Target, a MarR/EmrR-family transcriptional regulator (EmrR) from Caudoviricetes, possibly a single domain: MITITKPVFSDNAKKVLKHLQENQGKDETFKDIAKAVHLTDKATNCIITSSLVRKGYAVRELQPDGGTNFIRLTDEGMKVDPEITVTYTK

Starting design, an 87-residue minibinder: SSEDLKFFKSFVESSDLSPKNKAKGEKIIKKGGNFTDEEIDEAMHDLASIYEEVYDNPDLKSPEVLKKLSKLMNDLMAIAEEIDKSR

The two are predicted to dock like this:
């Protein structure tokens, strides 16, 4: 029996998630988040989509101007430990 | 996006990407646009990592490479959106 343990979040995804968890209530676009975590806008937006929004940890809150989205954690995103791992057995 | 994948394959094979990011690139190439839902998310993660290395390394940094990587990342995000619509 062999067990394999993997992080759920990549290093950069952890930075983004931790930032959002520590700054709940702030109005931040993906560009604001990118500056705060010292990543490019492109990579940050891709991480937000793939690691957070599509996984149910965040949503994009479209503002009344129709063009601005603030990134908000869901209840699950507020609770999840960024350091969680998943374990497989063979 | 067969032309985007052709560019990406050539780039991964010819560049001095780190071994970790080179392996990520090879995994994306192997799928050849035949991605499941989970594979799309993994590909986006992996491309984000590659994008950061290219951006941060003067020997790899090129406006043309960054533009083409960005287009591939946008294409994957659009595919993910279409998958989400069909559920």
């Amino acid at each position: 029996m062999i067990t394999i343990t993997k992080p759920v979040f990549s290093d950069n995804a952890k930075k983004v998630l931790k930032h959002l968890q520590e700054n709940q209530g702030k109005d931040e676009t993906f560009k604001d988040i990118a500056k705060a975590v010292h990543l490019t806008d492109k990579a940050t937006n891709c991480i937000i989509t793939s690691s957070l929004v599509r996984k149910g940890y965040a949503v994009r809150e479209l503002q009344p101007d129709g063009g601005t989205n603030f990134i908000r954690l869901t209840d699950e995103g507020m609770k999840v430990d960024p350091e969680i791992t998943v374990t497989y057995t063979k | 996006s067969s032309e985007d994948l052709k560019f990406f394959k050539s780039f991964v094979e010819s560049s001095d990407l780190s071994p970790k990011n080179k392996a990520k690139g090879e995994k994306i190439i192997k799928k050849g646009g035949n991605f499941t839902d989970e594979e799309i998310d993994e590909a986006m993660h992996d491309l984000a990592s590659i994008y950061e290395e290219v951006y941060d390394n003067p020997d790899l940094k090129s406006p043309e490479v960054l533009k083409k990587l960005s287009k591939l990342m946008n294409d994957l995000m659009a595919i993910a959106e279409e998958i989400d619509k069909s559920r």

The site is a largely helical stretch of the target, with L39 and T40 in a loop at one end, A43, C46, I47 and S50 in the middle, and positively charged R54 and K55 at the other end. The binder meets it with helices 3 and 4. Binding was never measured: every structure and effect here comes from computational prediction. Each trial edits the working design, the best one so far.

## Trial 1: D37Y

What does D37Y, in binder helix 3, do? It is predicted to impair binding severely. D37 forms a salt bridge with target R54, which neutral tyrosine cannot replace. The variant has no reliable placement on the target, so its contacts are unknown, but the lost charge pair is a plausible cause.

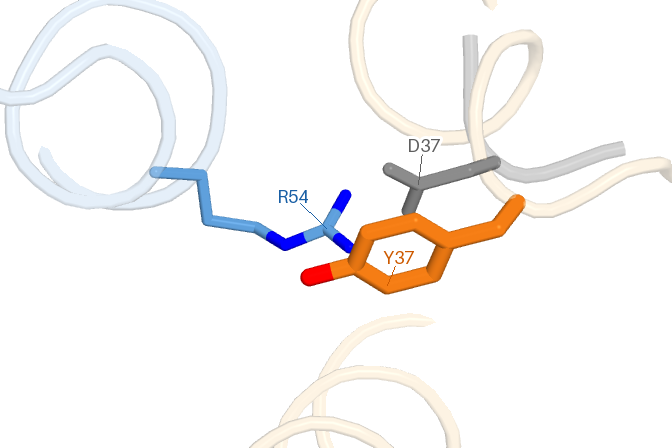
D37Y near target R54, overlaid on the earlier pose, with the old side chain gray, the new one orange and target residues blue. Here and below, any dashes link polar atoms that lie close in one sampled model; the text counts only contacts that most of the models share.

## Trial 2: D41P

How does D41P, one turn along, fare? It scores far below the working design. D41 rests against target S50 and R54 and pairs its charge with R54 and K55. Proline removes that charge and tends to distort helices. Either could explain why no dependable complex emerges.

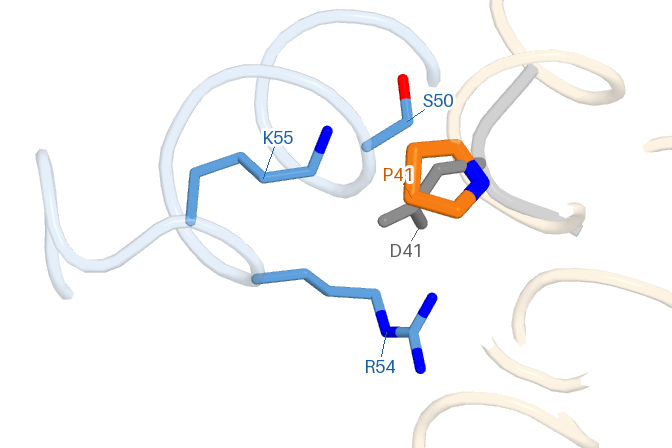
D41P overlaid on the earlier pose, with target S50, R54 and K55.

## Trial 3: D41A, A80L, I83V, D84S

What if D41A joins A80L, I83V and D84S in helix 4? The set is computed to be highly unfavorable. All four positions lie by target R54: D41 and D84 form salt bridges, A80 sits against it and I83 grazes it. Losing two acids is a likely reason the docking becomes uncertain, though no edit is isolated.

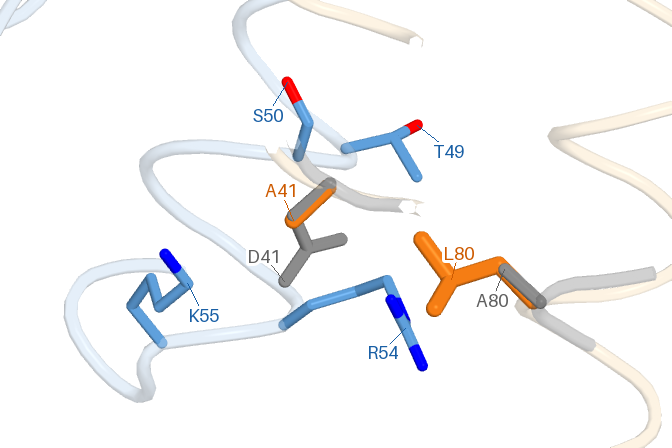
D41A and A80L overlaid on the earlier pose, with target T49, S50, R54 and K55.

## Trial 4: D37S, A48M, A80V, D84Y

How do D37S, A48M, A80V and D84Y perform together? They score far below the working design. The salt bridges from D37 and D84 to target R54 are removed, while larger side chains replace A48, against target A43 and I47, and A80, against R54. The pose is unresolved, and lost charge cannot be separated from possible crowding.

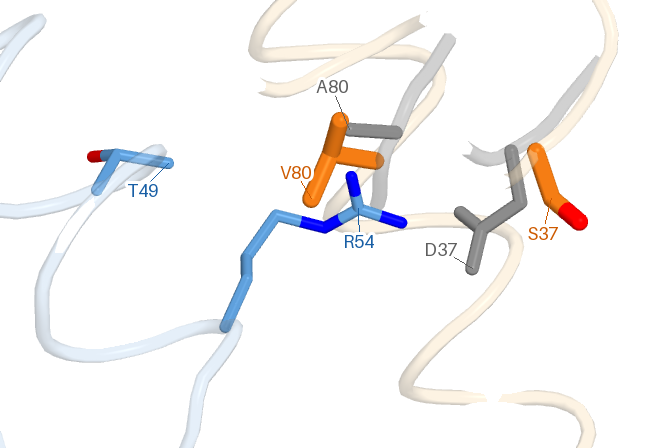
D37S and A80V overlaid on the earlier pose, with target T49 and R54.

## Trial 5: D37R

What follows from reversing a charge with D37R? The edit is predicted to impair binding greatly. It puts a positive side chain where aspartate paired with target R54, and no trustworthy pose results. Repulsion may contribute, but neutral tyrosine also fares badly, so the missing acid is the likelier common cause.

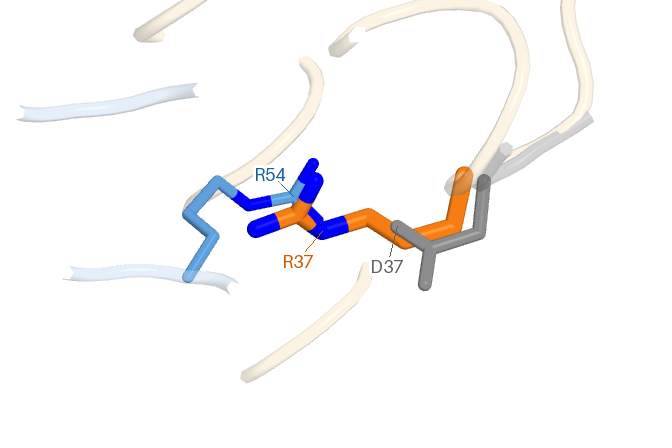
D37R overlaid on the earlier pose, with target R54.

## Trial 6: A48I, E52Y, Y55N, A80V

What comes of A48I, E52Y, Y55N and A80V? The combination is computed to be strongly unfavorable. It enlarges both interface alanines and replaces Y55, which leans on target T40. It also replaces E52, which lies across target L39, T40 and A43 and hydrogen-bonds to T40, including its backbone. With no credible pose, the cause cannot be narrowed down, and the starting sequence remains the working design.

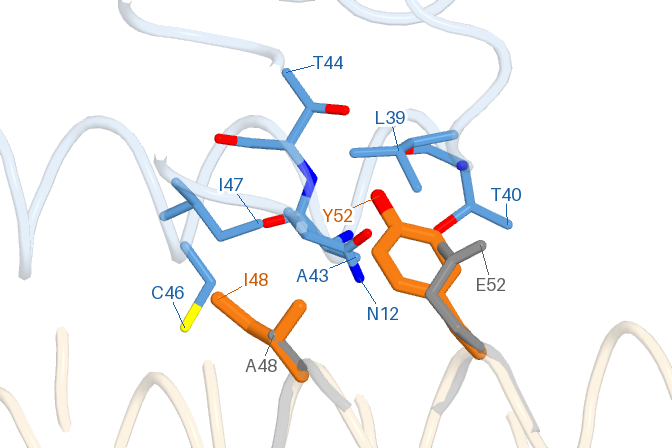
E52Y and A48I overlaid on the earlier pose, with target residues including L39, T40, A43 and I47.

## Trial 7: S49D

What is the effect of S49D, in helix 3? It is predicted to improve binding. S49 has no consistent target contact, whereas D49 hydrogen-bonds to target N12, whose amide is a good donor for a carboxylate. Binder E42 also gains a salt bridge with target K6. Both additions may help, and S49D enters the working design.

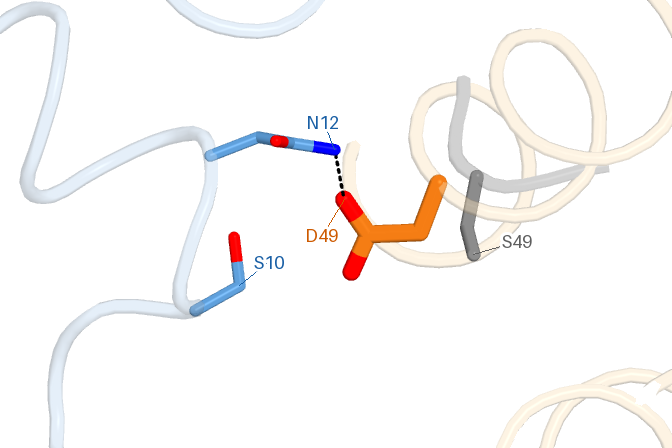
S49D with target S10 and N12.

## Trial 8: I40E, A48L, E52D, A80G

Where do I40E, A48L, E52D and A80G leave the design? The variant scores far below the working design. Binder I40 only brushes target R54, but the other edits add bulk against target A43 and I47, shorten the side chain reaching target T40, and put helix-weakening glycine beside R54. Any could matter, and the variant cannot be placed with confidence.

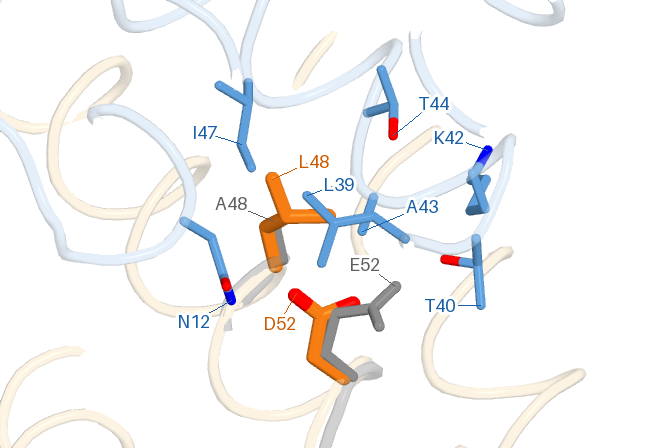
E52D and A48L overlaid on the earlier pose, with target residues including L39, T40, A43 and I47.

## Trial 9: Y55K

How does Y55K, late in helix 3, compare? It is computed to be unfavorable. Both tyrosine and lysine lie against target T40, so the contacts alone do not explain the drop. A broad, rigid ring may cover the threonine better than a flexible, charged chain. Y55 stays.

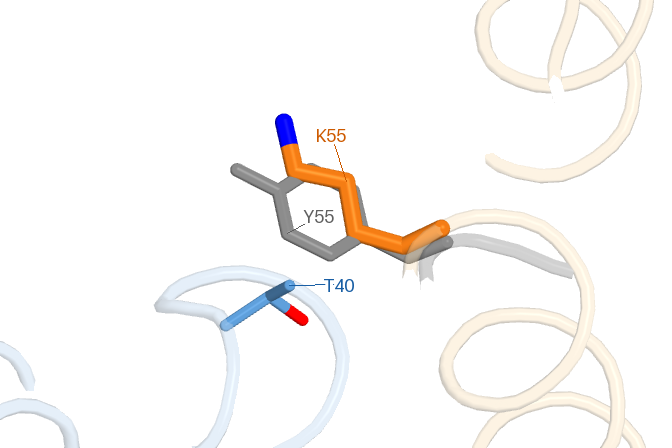
Y55K with target T40.

## Trial 10: H45D

What happens with H45D, in the middle of helix 3? It scores above the working design. H45, hydrogen-bonded at the start, by now only skims target S10, S50 and S51. D45 hydrogen-bonds to target S50 and S51, suggesting that a compact carboxylate suits these hydroxyls better. Although binder D41 no longer rests against target K55, H45D is carried forward.

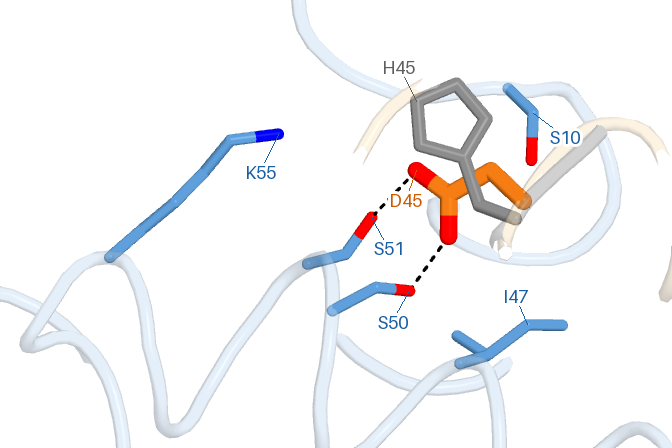
H45D with target S10, I47, S50, S51 and K55.

## Trial 11: E52A

What does E52A do on its own? It is predicted to impair binding sharply. Glutamate covers target L39, T40 and A43 and hydrogen-bonds to T40, while alanine just reaches L39. Binder A48 gains contact with target C46, which does not compensate. The loss could reflect the packing, the hydrogen bonds or both.

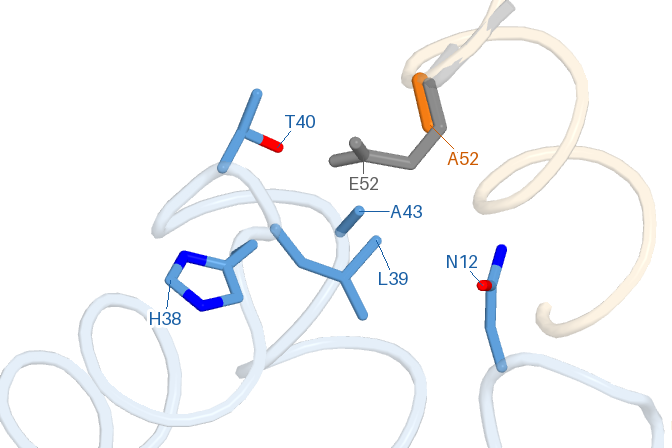
E52A with target N12, H38, L39, T40 and A43.

## Trial 12: E3D

Does E3D, in helix 1, make a difference? It scores about level with the working design. Neither acid makes a lasting contact with the target, so shortening the side chain probably leaves the interface alone. The edit is not kept.

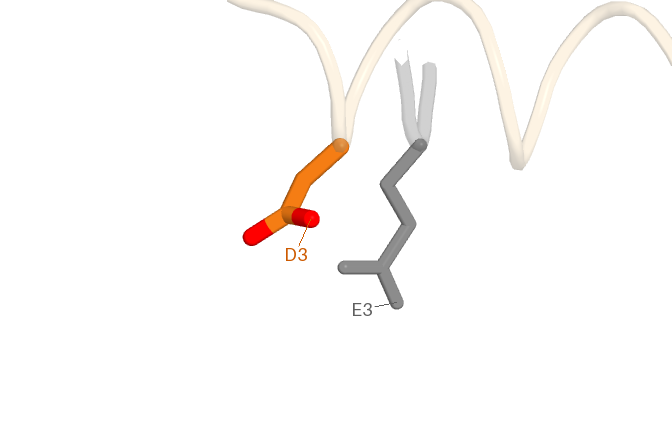
E3D, with no target residue close enough to draw.

## Trial 13: K22R

What about K22R, in helix 2? It is computed to be essentially neutral. The positive charge is preserved, and neither side chain steadily engages the target. K22 is retained.

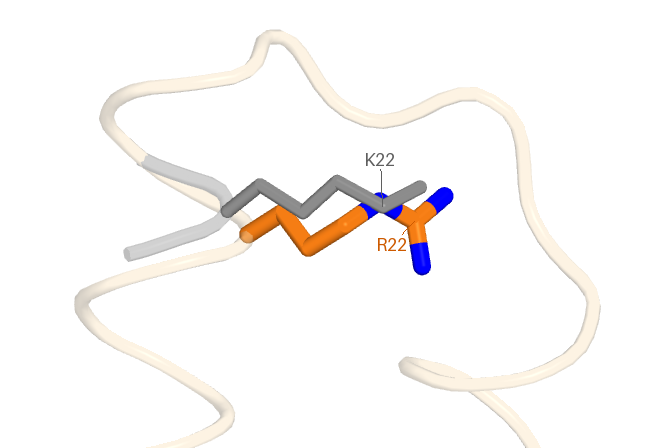
K22R, with no target residue within drawing range.

## Trial 14: E52M

How does E52M fare? It is predicted to leave binding about unchanged. Methionine gives up the hydrogen bonds to target T40 but still covers L39, T40 and A43. Set beside E52A, this suggests that reach and packing matter more here than charge, though extra hydrophobic contact may be offsetting the lost bonds. The working design keeps E52.

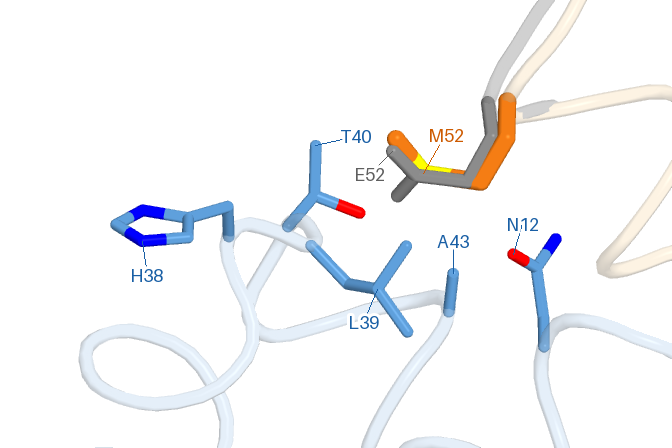
E52M with target N12, H38, L39, T40 and A43.

## Trial 15: M77I

What does M77I, in helix 4, bring? It scores much the same as the working design. M77 now only grazes target C46 and T49, and isoleucine makes no consistent contact. Binder D41 also loses its packing against target R54. These contacts appear to count for little here, and the edit is not adopted.

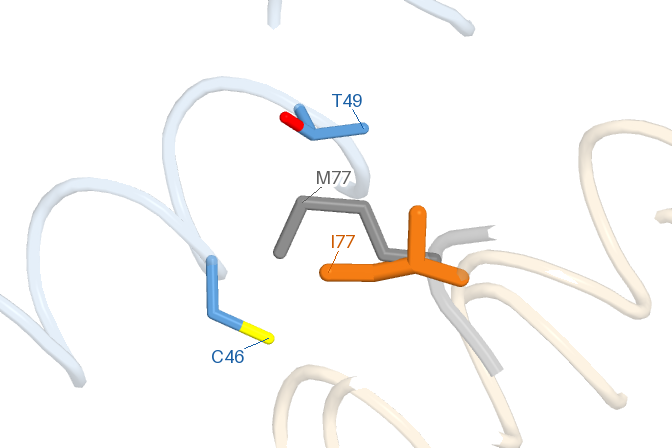
M77I with target C46 and T49.

## Trial 16: A48R

What results from A48R, in helix 3? It is computed to be very unfavorable. A48 nestles against target A43 and I47, a nonpolar patch that probably has little room for a long, charged side chain. No reliable pose is found. Crowding would also fit the methionine, isoleucine and leucine variants, although each carried other edits.

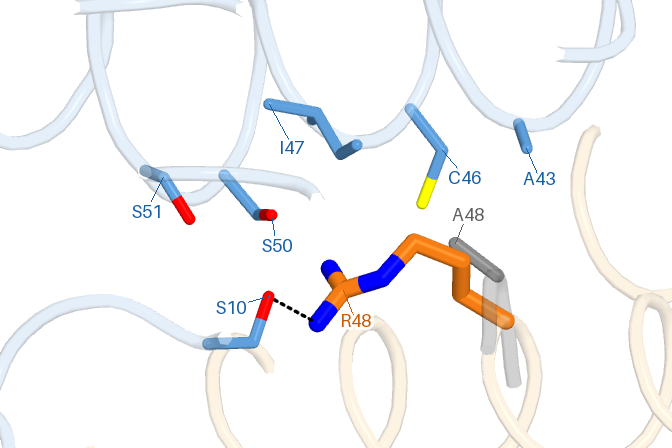
A48R overlaid on the earlier pose, with target residues including A43, C46 and I47.

## Trial 17: L47M, E64Y, L72F, M77E

What is the joint effect of L47M in helix 3 and E64Y, L72F and M77E in helix 4? They are predicted to improve binding. Binder positions 47, 64 and 72 have no steady target contact before or after, and E77 only brushes target T49. Binder D45 trades its hydrogen bond to target S50 for one to S10. These contacts do not clearly explain the gain, and no single edit can be credited. All four are kept.

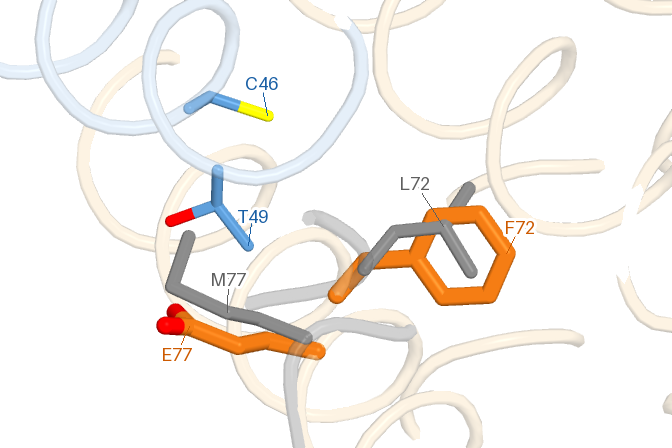
M77E and L72F with target C46 and T49.

## What the target wants

The best design carries H45D, L47M, S49D, E64Y, L72F and M77E, and scores far above the start, with a confidently modelled interface.

Final sequence: SSEDLKFFKSFVESSDLSPKNKAKGEKIIKKGGNFTDEEIDEAMDDMADIYEEVYDNPDLKSPYVLKKLSKFMNDLEAIAEEIDKSR

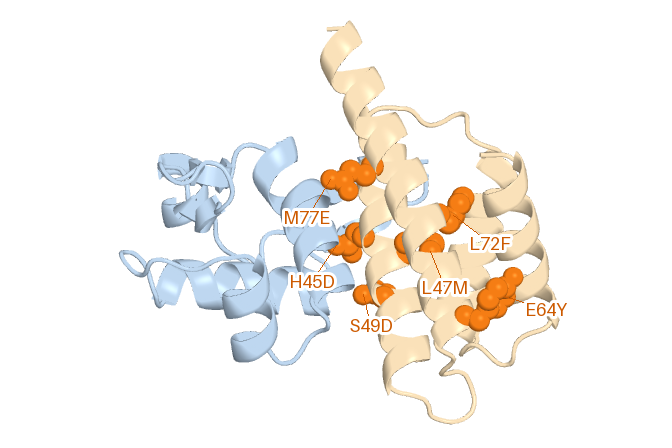
The final complex, with the target pale blue, the binder pale orange and side chains that differ from the start as orange spheres.

The predictions favor acids along binder helix 3, facing the target's basic and polar groups. D37 and D41 pair with target R54, joined by D84 from helix 4, with the clearest evidence for D37. D45 hydrogen-bonds to target S10 and S51, D49 hydrogen-bonds to target N12, and E42 pairs with target K6.

They also favor a close fit: small alanine at binder position 48 against target A43 and I47, a long side chain such as glutamate or methionine at 52 across target L39, T40 and A43, and tyrosine over lysine at 55. Binder M44 against target C46, T49 and S50, and binder Y51, S70, M73 and N74 around target K42, complete the modelled interface but were never varied.

The predictions argue against removing or reversing the charges facing target R54, placing proline at binder position 41, cutting 52 back to alanine, and putting arginine, or probably other bulky residues, at 48.